Target, the Veg protein of a Terrabacteria group organism: MMKQMDVNKVRNAVKSHTGKKVKVRINRGRHRIDETIGVISETYPSIFLVKTQGNSDMPVRTMSYSYTDVLTKDVQLILCR

Starting nanobody: QVQLQQSGGGLVQAGGSLRLSCAASGRSFSDYGVGWFRQAPGKEREFVGGITRREDLTTYADSVRGRFTISRDDAKATVYLQMNSLKPEDTAVYYCATNRFVFLQPPEEDYDIWGQGTQVTVSS

Predicted structure:
């Protein structure tokens, strides 16, 4: 069971990176790793939003992720340069 | 890009203390998490502990918890490893390394930039 203090620390770290471009690495288990690049756009109490890096032919998508999944390493955030 | 320069190693008697330094050059030092690793002769390199970016959350291997303390001074672009109550089994080459993870310390293979290493020898 996760402690509320640890979730608060993840939330603060994500909030402090609002507007930053990140690679979101998702471990789906069974050797499946997905990566998406986007900008942290908004933070809410239990989730945060990442807008994908779109181009002229692909729409920008908004994805949501939970802080709990960051804490358990199911979702990893890596700063892009 | 960041570059790391280590200092502070040496020979110390058991029970003694040493402070290792890992100084960064380049912009955006505060954007990096830092981990410390060590490798004793004939053994695989192992994680010692680390400190996250911005939140100063520290993590330690069980073998050093309570004896080692990691801190960072962003004004000096330096991370320190304070080693107290040293034991002969702490003898190793110590490395600092950076990562770009927003939270938590990643596995060793996800560390990007490594310092050159510094020898710590603890005599009995």
């Amino acid at each position: 069971m996760m402690k509320q203090m640890d979730v608060n620390k993840v939330r603060n770290a994500v909030k402090s990176h609002t507007g930053k471009k990140v690679k979101v690495r998702i471990n789906r288990g069974r050797h499946r790793i997905d990566e998406t690049i986007g900008v942290i756009s908004e933070t809410y109490p239990s989730i945060f939003l990442v807008k994908t890096q779109g181009n002229s032919d692909m729409p920008v998508r908004t994805m949501s992720y939970s802080y709990t999944d960051v804490l358990t390493k199911d979702v990893q955030l890596i700063l892009c340069r | 890009q960041v570059q790391l320069q280590q200092s502070g190693g040496g020979l110390v008697q058991a029970g003694g203390s040493l402070r290792l330094s890992c100084a960064a050059s380049g912009r955006s030092f505060s954007d990096y998490g830092v981990g410390w690793f060590r490798q004793a002769p004939g053994k695989e390199r192992e994680f010692v502990g680390g400190i996250t970016r911005r939140e100063d959350l520290t993590t330690y291997a069980d073998s050093v918890r309570g004896r080692f303390t990691i801190s960072r001074d962003d004004a000096k672009a330096t991370v320190y490893l304070q080693m107290n109550s040293l034991k002969p089994e702490d003898t190793a080459v110590y490395y600092c390394a950076t990562n770009r993870f927003v939270f938590l310390q990643p596995p060793e293979e996800d560390y990007d930039i490594w310092g050159q290493g510094t020898q710590v020898t603890v005599s009995s």

The site combined the target's helical residues, including Lys9, Val10, Ala13, His17, Val70 and Leu71, with a strand running from Gln76 to Leu79. The nanobody's CDR3 paired with that strand through backbone hydrogen bonds, while CDR2 lay against the helix bearing Ala13 and His17. Both chains are numbered sequentially, not by an antibody scheme, and all mutations are in the nanobody. Every structure and outcome described here was computed rather than measured.

R53L+V102I was expected to enhance affinity greatly. In CDR2, Leu53 gave up the arginine's contact with target His17 but still touched target Leu79. In CDR3, Ile102 kept the valine's backbone pairing with target Leu77 and its packing against Ala13, His17 and Leu77. Nanobody Arg54 lost its hydrogen bond to target Ser16. Added nonpolar bulk may suit this largely hydrophobic patch, though neither mutation was tested alone. The variant became the baseline.

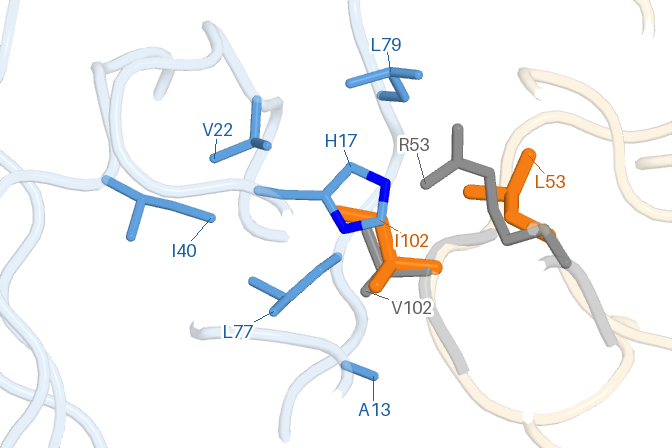
R53L and V102I near target Ala13, His17, Leu77 and Leu79, with old side chains gray, new ones orange and target residues blue. Here and below, any dashes link polar atoms that lie close in one sampled model; only those that persist from model to model count as bonds in the text.

R100F+F103L was predicted to be very harmful, and no reliable binding mode emerged. In the baseline CDR3, Arg100 had hydrogen-bonded to the backbone of target Leu79 and Cys80, while Phe103 lay against target Lys9, Val10, Val70 and Leu71. Leucine may be too small for that surface.

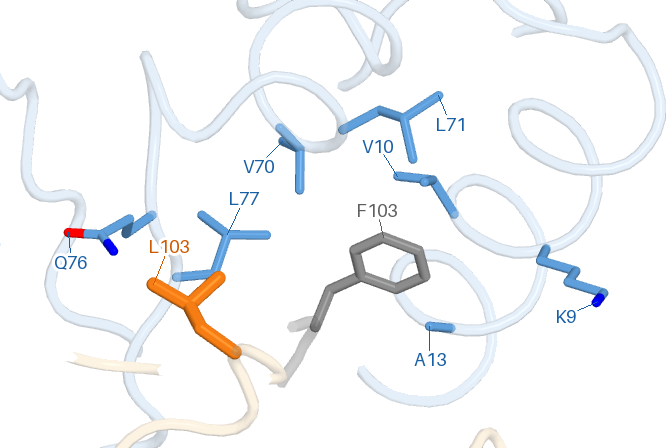
F103L, laid onto the earlier pose, near target Lys9, Val10, Val70 and Leu71.

For L53I+R100F, a large reduction in affinity was expected, with the complex left unresolved. Isoleucine branches closer to the backbone and might fit less well against target Leu79, while phenylalanine lacks the side-chain hydrogen bonding of Arg100. Either could have been responsible.

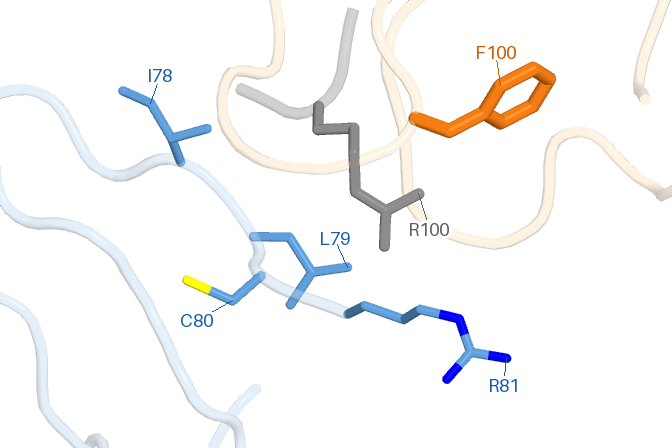
R100F, laid onto the earlier pose, beside target Ile78 to Arg81.

R100Y+F101Y was predicted to be harmless but no improvement. Tyr100 preserved the backbone pairing with target Leu79, and traded the arginine's other contacts for packing and a hydrogen bond with target Arg81. Tyr101 covered target Gln76 and Ile78, as phenylalanine had, and added a hydrogen bond to Arg25. These new bonds brought no net gain, so the baseline stayed.

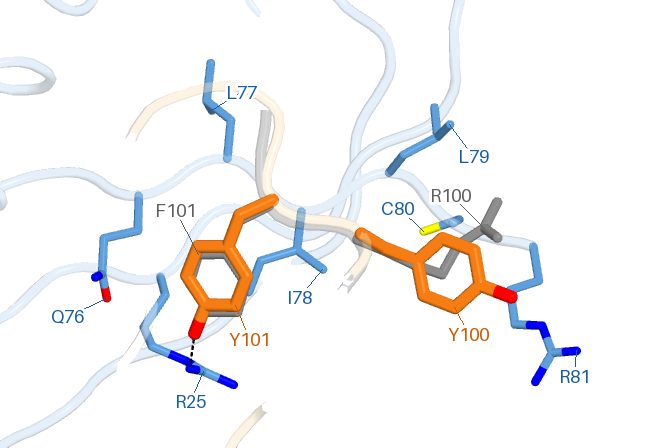
R100Y and F101Y near target Arg25, Gln76, Ile78, Leu79 and Arg81.

F101N+L104V was expected to reduce affinity sharply and yielded no dependable complex. Both CDR3 side chains shrank, plausibly costing the packing of Phe101 against target Gln76 and Ile78 and of Leu104 against target Lys73.

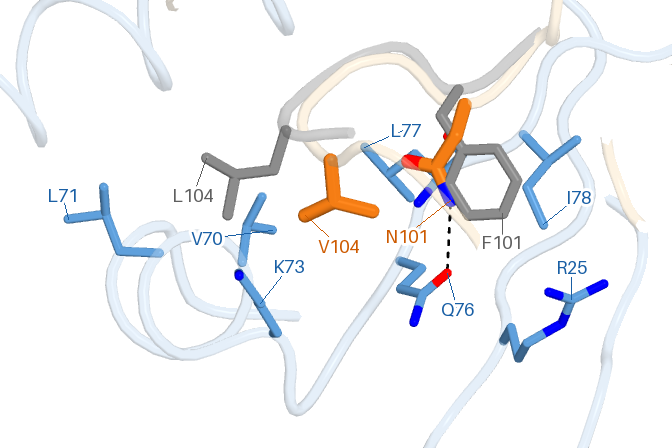
F101N and L104V near target Lys73, Gln76 and Ile78.

The prediction for D31Y+D110L was strongly harmful, with the nanobody's placement uncertain. Asp31 in CDR1 had touched target Leu79, and Asp110 in CDR3 had formed a salt bridge with target Arg25. Leucine cannot make that bridge, and the pair also removed negative charge facing a basic target.

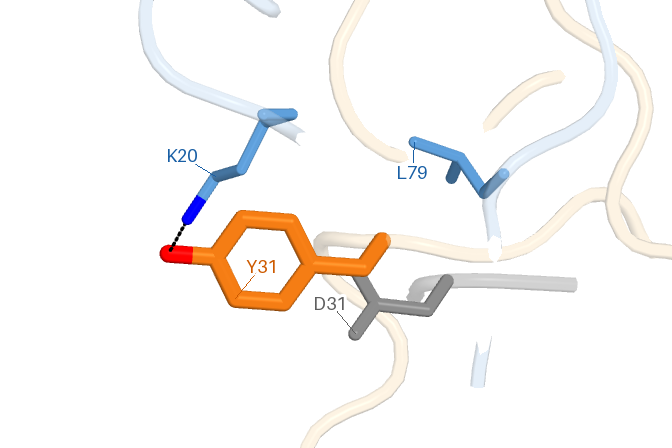
D31Y near target Lys20 and Leu79.

With R100L+F103E, affinity was expected to fall steeply, and the model settled on no convincing pose. Leucine removed the polar side chain beside target Leu79 and Cys80. Probably more costly, glutamate put a charge where Phe103 had covered target Val10, Val70 and Leu71.

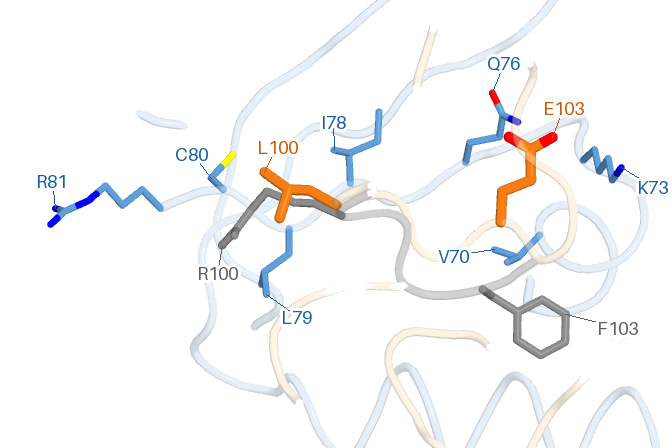
R100L and F103E, laid onto the earlier pose, near target Val70, Lys73, Leu79 and Arg81.

F103L+L104P was predicted to be highly harmful, leaving no trustworthy interface to inspect. Besides the loss of the ring at 103, proline replaced the leucine that touched target Lys73, and its rigid backbone may have distorted CDR3.

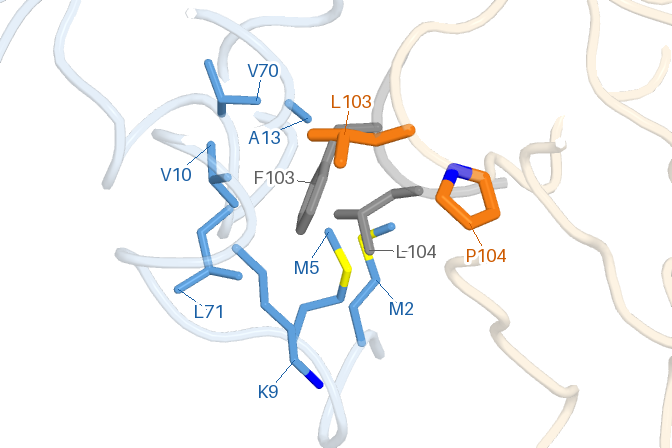
F103L and L104P near target Lys9, Val10, Val70 and Leu71.

T59F+L104Y was expected to enhance affinity. Tyr104 retained the leucine's contact with target Lys73 and also reached target Leu71, packing against it and hydrogen-bonding to its backbone. Tyrosine suits such a spot because it offers both a nonpolar face and a polar tip. Position 59 in CDR2 made no lasting contact before or after, which points to Tyr104 without proving it responsible. Both mutations entered the baseline.

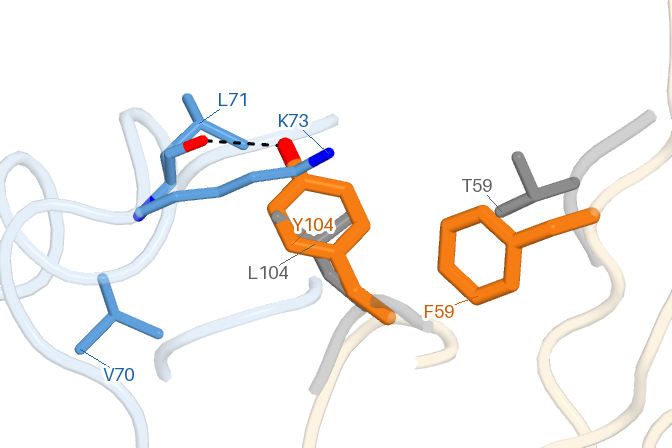
T59F and L104Y, with target Val70, Leu71 and Lys73.

R100E+D112S was predicted to be neutral. Glu100 ended the like-charge approach of Arg100 to target Arg81, but kept only the backbone pairing with target Leu79. Position 112 in CDR3 had no persistent contact either way, while nanobody Asp31 and Tyr32 gained contacts with target Arg81. Gains and losses may have cancelled, and the pair was not kept.

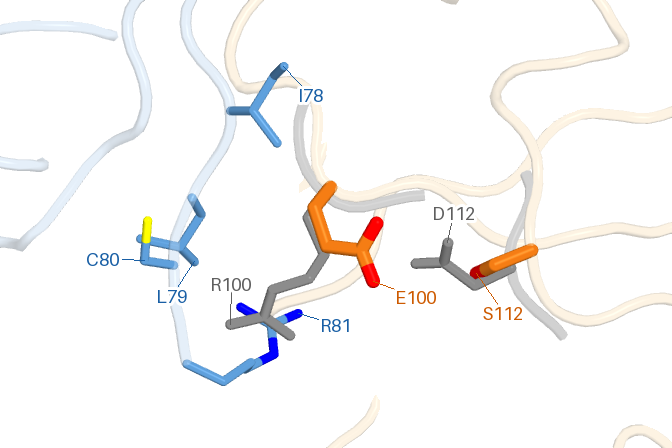
R100E and D112S, with target Ile78 to Arg81.

A large reduction in affinity was expected from R100F+D110W, which gave no credible docking. Phenylalanine again replaced the arginine beside target Leu79 and Arg81, and tryptophan removed the acidic partner of target Arg25. Both mutations at 110 fared badly, consistent with a useful salt bridge, though each had a companion.

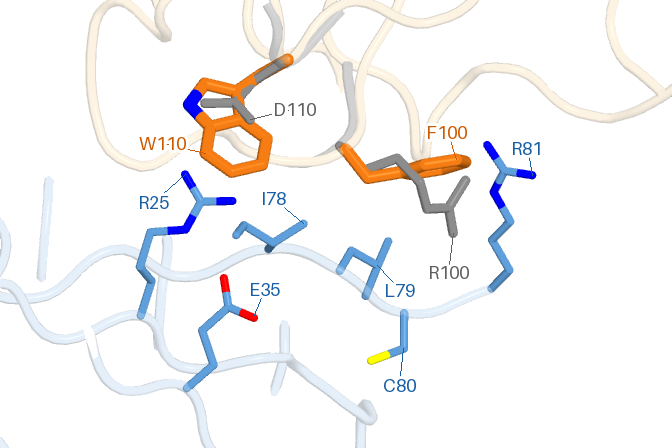
R100F and D110W, laid onto the earlier pose, near target Arg25, Leu79 and Arg81.

L57W+F103W was predicted to be harmful. Trp57 in CDR2 touched target Lys9, as leucine had. Trp103 kept the phenylalanine's contacts and added target Ala13, but neighboring Tyr104 lost both its packing and its hydrogen bond with target Leu71. The larger ring may have nudged the loop out of place.

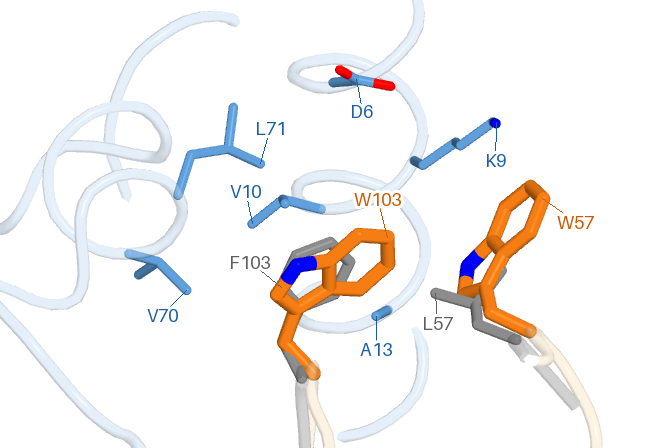
L57W and F103W near target Lys9, Val10, Ala13, Val70 and Leu71.

E55Q+L57A was expected to reduce affinity. In CDR2, Glu55 had packed against target Ala13 and hydrogen-bonded to Ser16, and Leu57 had reached target Lys9. Neither replacement held a contact. Nanobody Arg54 and Asp56 picked up target His17 and Ala13, respectively, but Phe103 lost target Leu71, suggesting a less favorable seating.

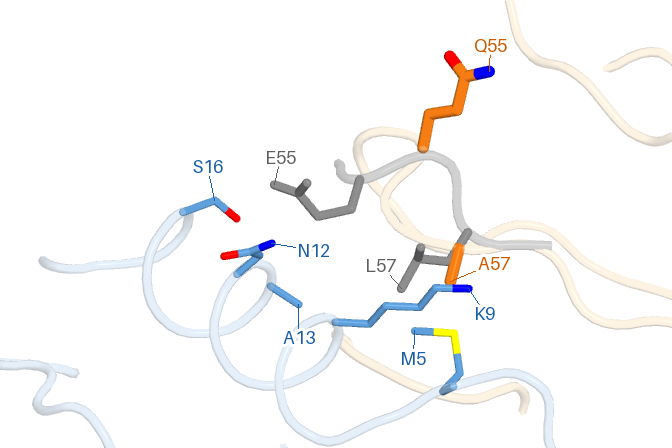
E55Q and L57A near target Lys9, Asn12, Ala13 and Ser16.

R100Y+F101H was predicted to be helpful. Tyr100 kept the backbone pairing with target Leu79 and packed against Leu79 and Arg81, without the arginine's likely charge repulsion. His101 held target Ile78 but not Gln76, and nanobody Asp31 lost target Leu79. The contacts do not fully explain the gain. The earlier, neutral Tyr100 variant differed in both partner and baseline, so neither mutation can be credited alone. Both were carried forward.

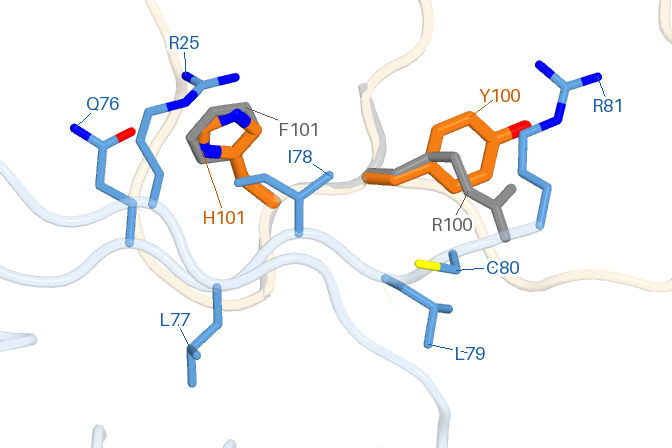
R100Y and F101H near target Gln76, Ile78, Leu79 and Arg81.

For L57D+F103L, the expected reduction in affinity was large. Leu57 had only grazed target Lys9, and aspartate formed no salt bridge in its place. Leu103 touched target Val10 and Ala13 but lost Lys9, Val70 and Leu71, while nanobody Ile102 lost target Ala13. This supported the idea that leucine cannot span the surface phenylalanine covered.

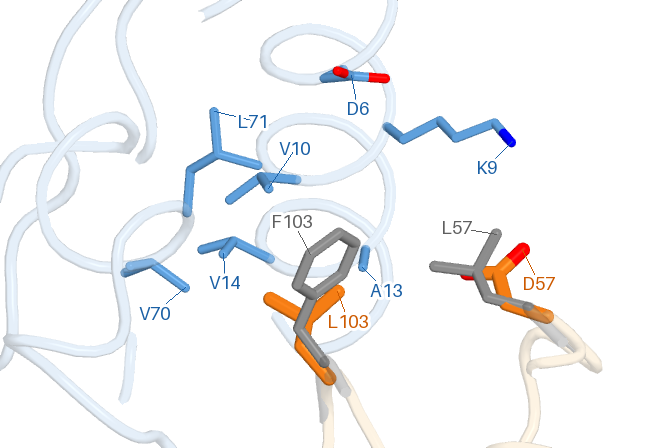
L57D and F103L near target Lys9, Val10, Ala13, Val70 and Leu71.

G33T+P106T was predicted to be severely harmful, with no well-defined complex. Neither Gly33 in CDR1 nor Pro106 in CDR3 had a stable target contact, so contacts offer no explanation. Glycine and proline often set loop shape, which may have been disturbed.

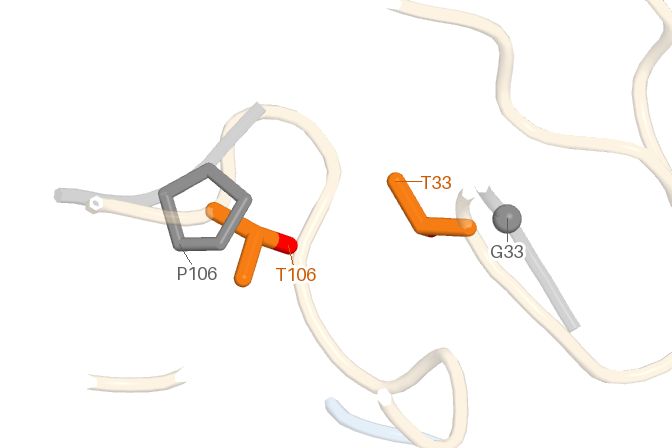
G33T and P106T, laid onto the earlier pose, with no target residue close enough to draw.

E55T+P106T was expected to reduce affinity drastically, and its pose was unreliable. The shorter threonine might not reach target Ala13 and Ser16 as Glu55 had, and CDR3 again lost its proline.

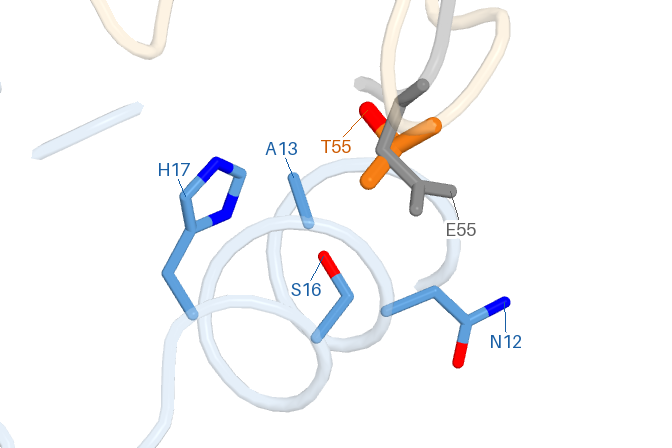
E55T near target Asn12, Ala13, Ser16 and His17.

L57D+P106T was also predicted to be very harmful, with no clear binding geometry. Little direct contact was at stake, only the light touch of Leu57 on target Lys9. Every variant carrying Thr106 lost its pose, suggesting a structural role for proline, although the mutation was never isolated.

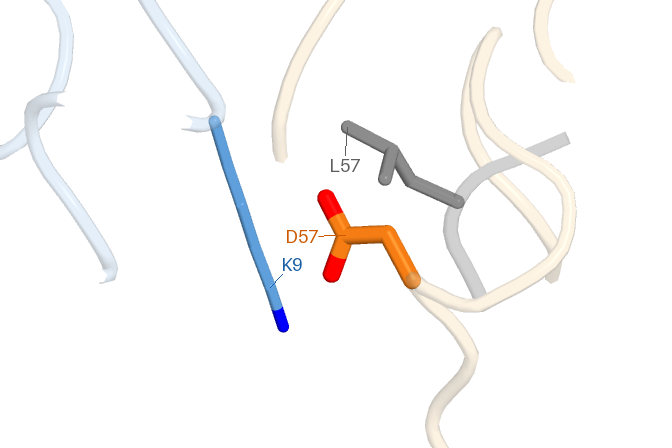
L57D beside target Lys9.

L57D+Y104P was expected to reduce affinity substantially. Asp57 did touch target Lys9, but Pro104 kept only target Lys73, giving up the tyrosine's packing and hydrogen bond with Leu71. Nanobody Leu53 and Phe103 also lost target Leu79 and Val70, respectively, so the disturbance appeared to spread across the interface.

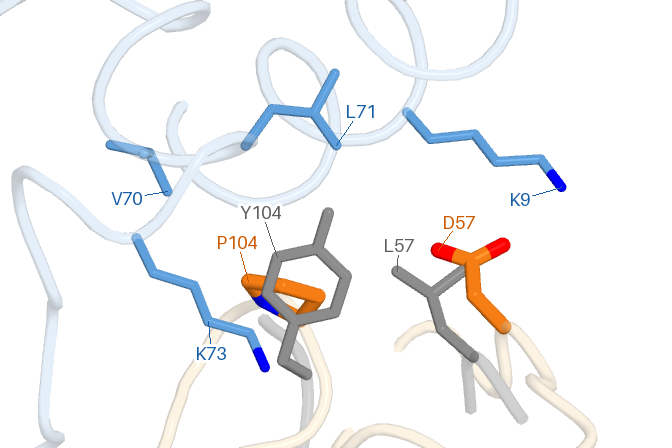
L57D and Y104P near target Lys9, Val70, Leu71 and Lys73.

The best design overall carried R53L+T59F+R100Y+F101H+V102I+L104Y. It had a confidently modelled interface and was predicted to bind far better than the starting nanobody.

Final sequence: QVQLQQSGGGLVQAGGSLRLSCAASGRSFSDYGVGWFRQAPGKEREFVGGITLREDLTFYADSVRGRFTISRDDAKATVYLQMNSLKPEDTAVYYCATNYHIFYQPPEEDYDIWGQGTQVTVSS

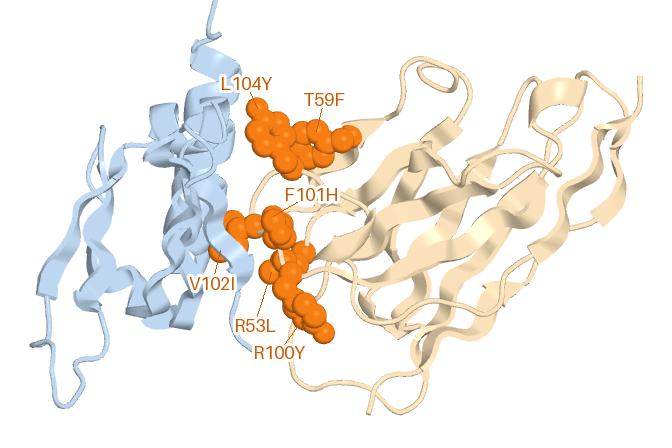
The final complex, with the target pale blue, the nanobody pale orange and side chains that differ from the start as orange spheres.

For this target, the predictions favored a CDR3 that pairs its backbone with target Leu77 and Leu79 through positions 102 and 100, then covers the neighboring nonpolar surface. They favored isoleucine at 102 against target Ala13, His17 and Leu77, phenylalanine at 103 over target Val10, Val70 and Leu71, and tyrosine at 104 reaching target Leu71. Position 100 accepted arginine, glutamate or tyrosine, all with polar ends, and 101 accepted several aromatic rings over target Ile78, with Tyr100 and His101 the preferred pair. Around this core, the best model placed Leu53 against target His17 and Leu79, Glu55 at target Ser16, and Asp110 and Asp112 in salt bridges with target Arg25 and Arg81.

The predictions disfavored resizing or charging Phe103, putting phenylalanine or leucine at 100 or proline at 104, and replacing Glu55, Leu57, Pro106 or Asp110. Because mutations always came in pairs, these warnings are inferences, best supported where different pairings gave the same predicted result.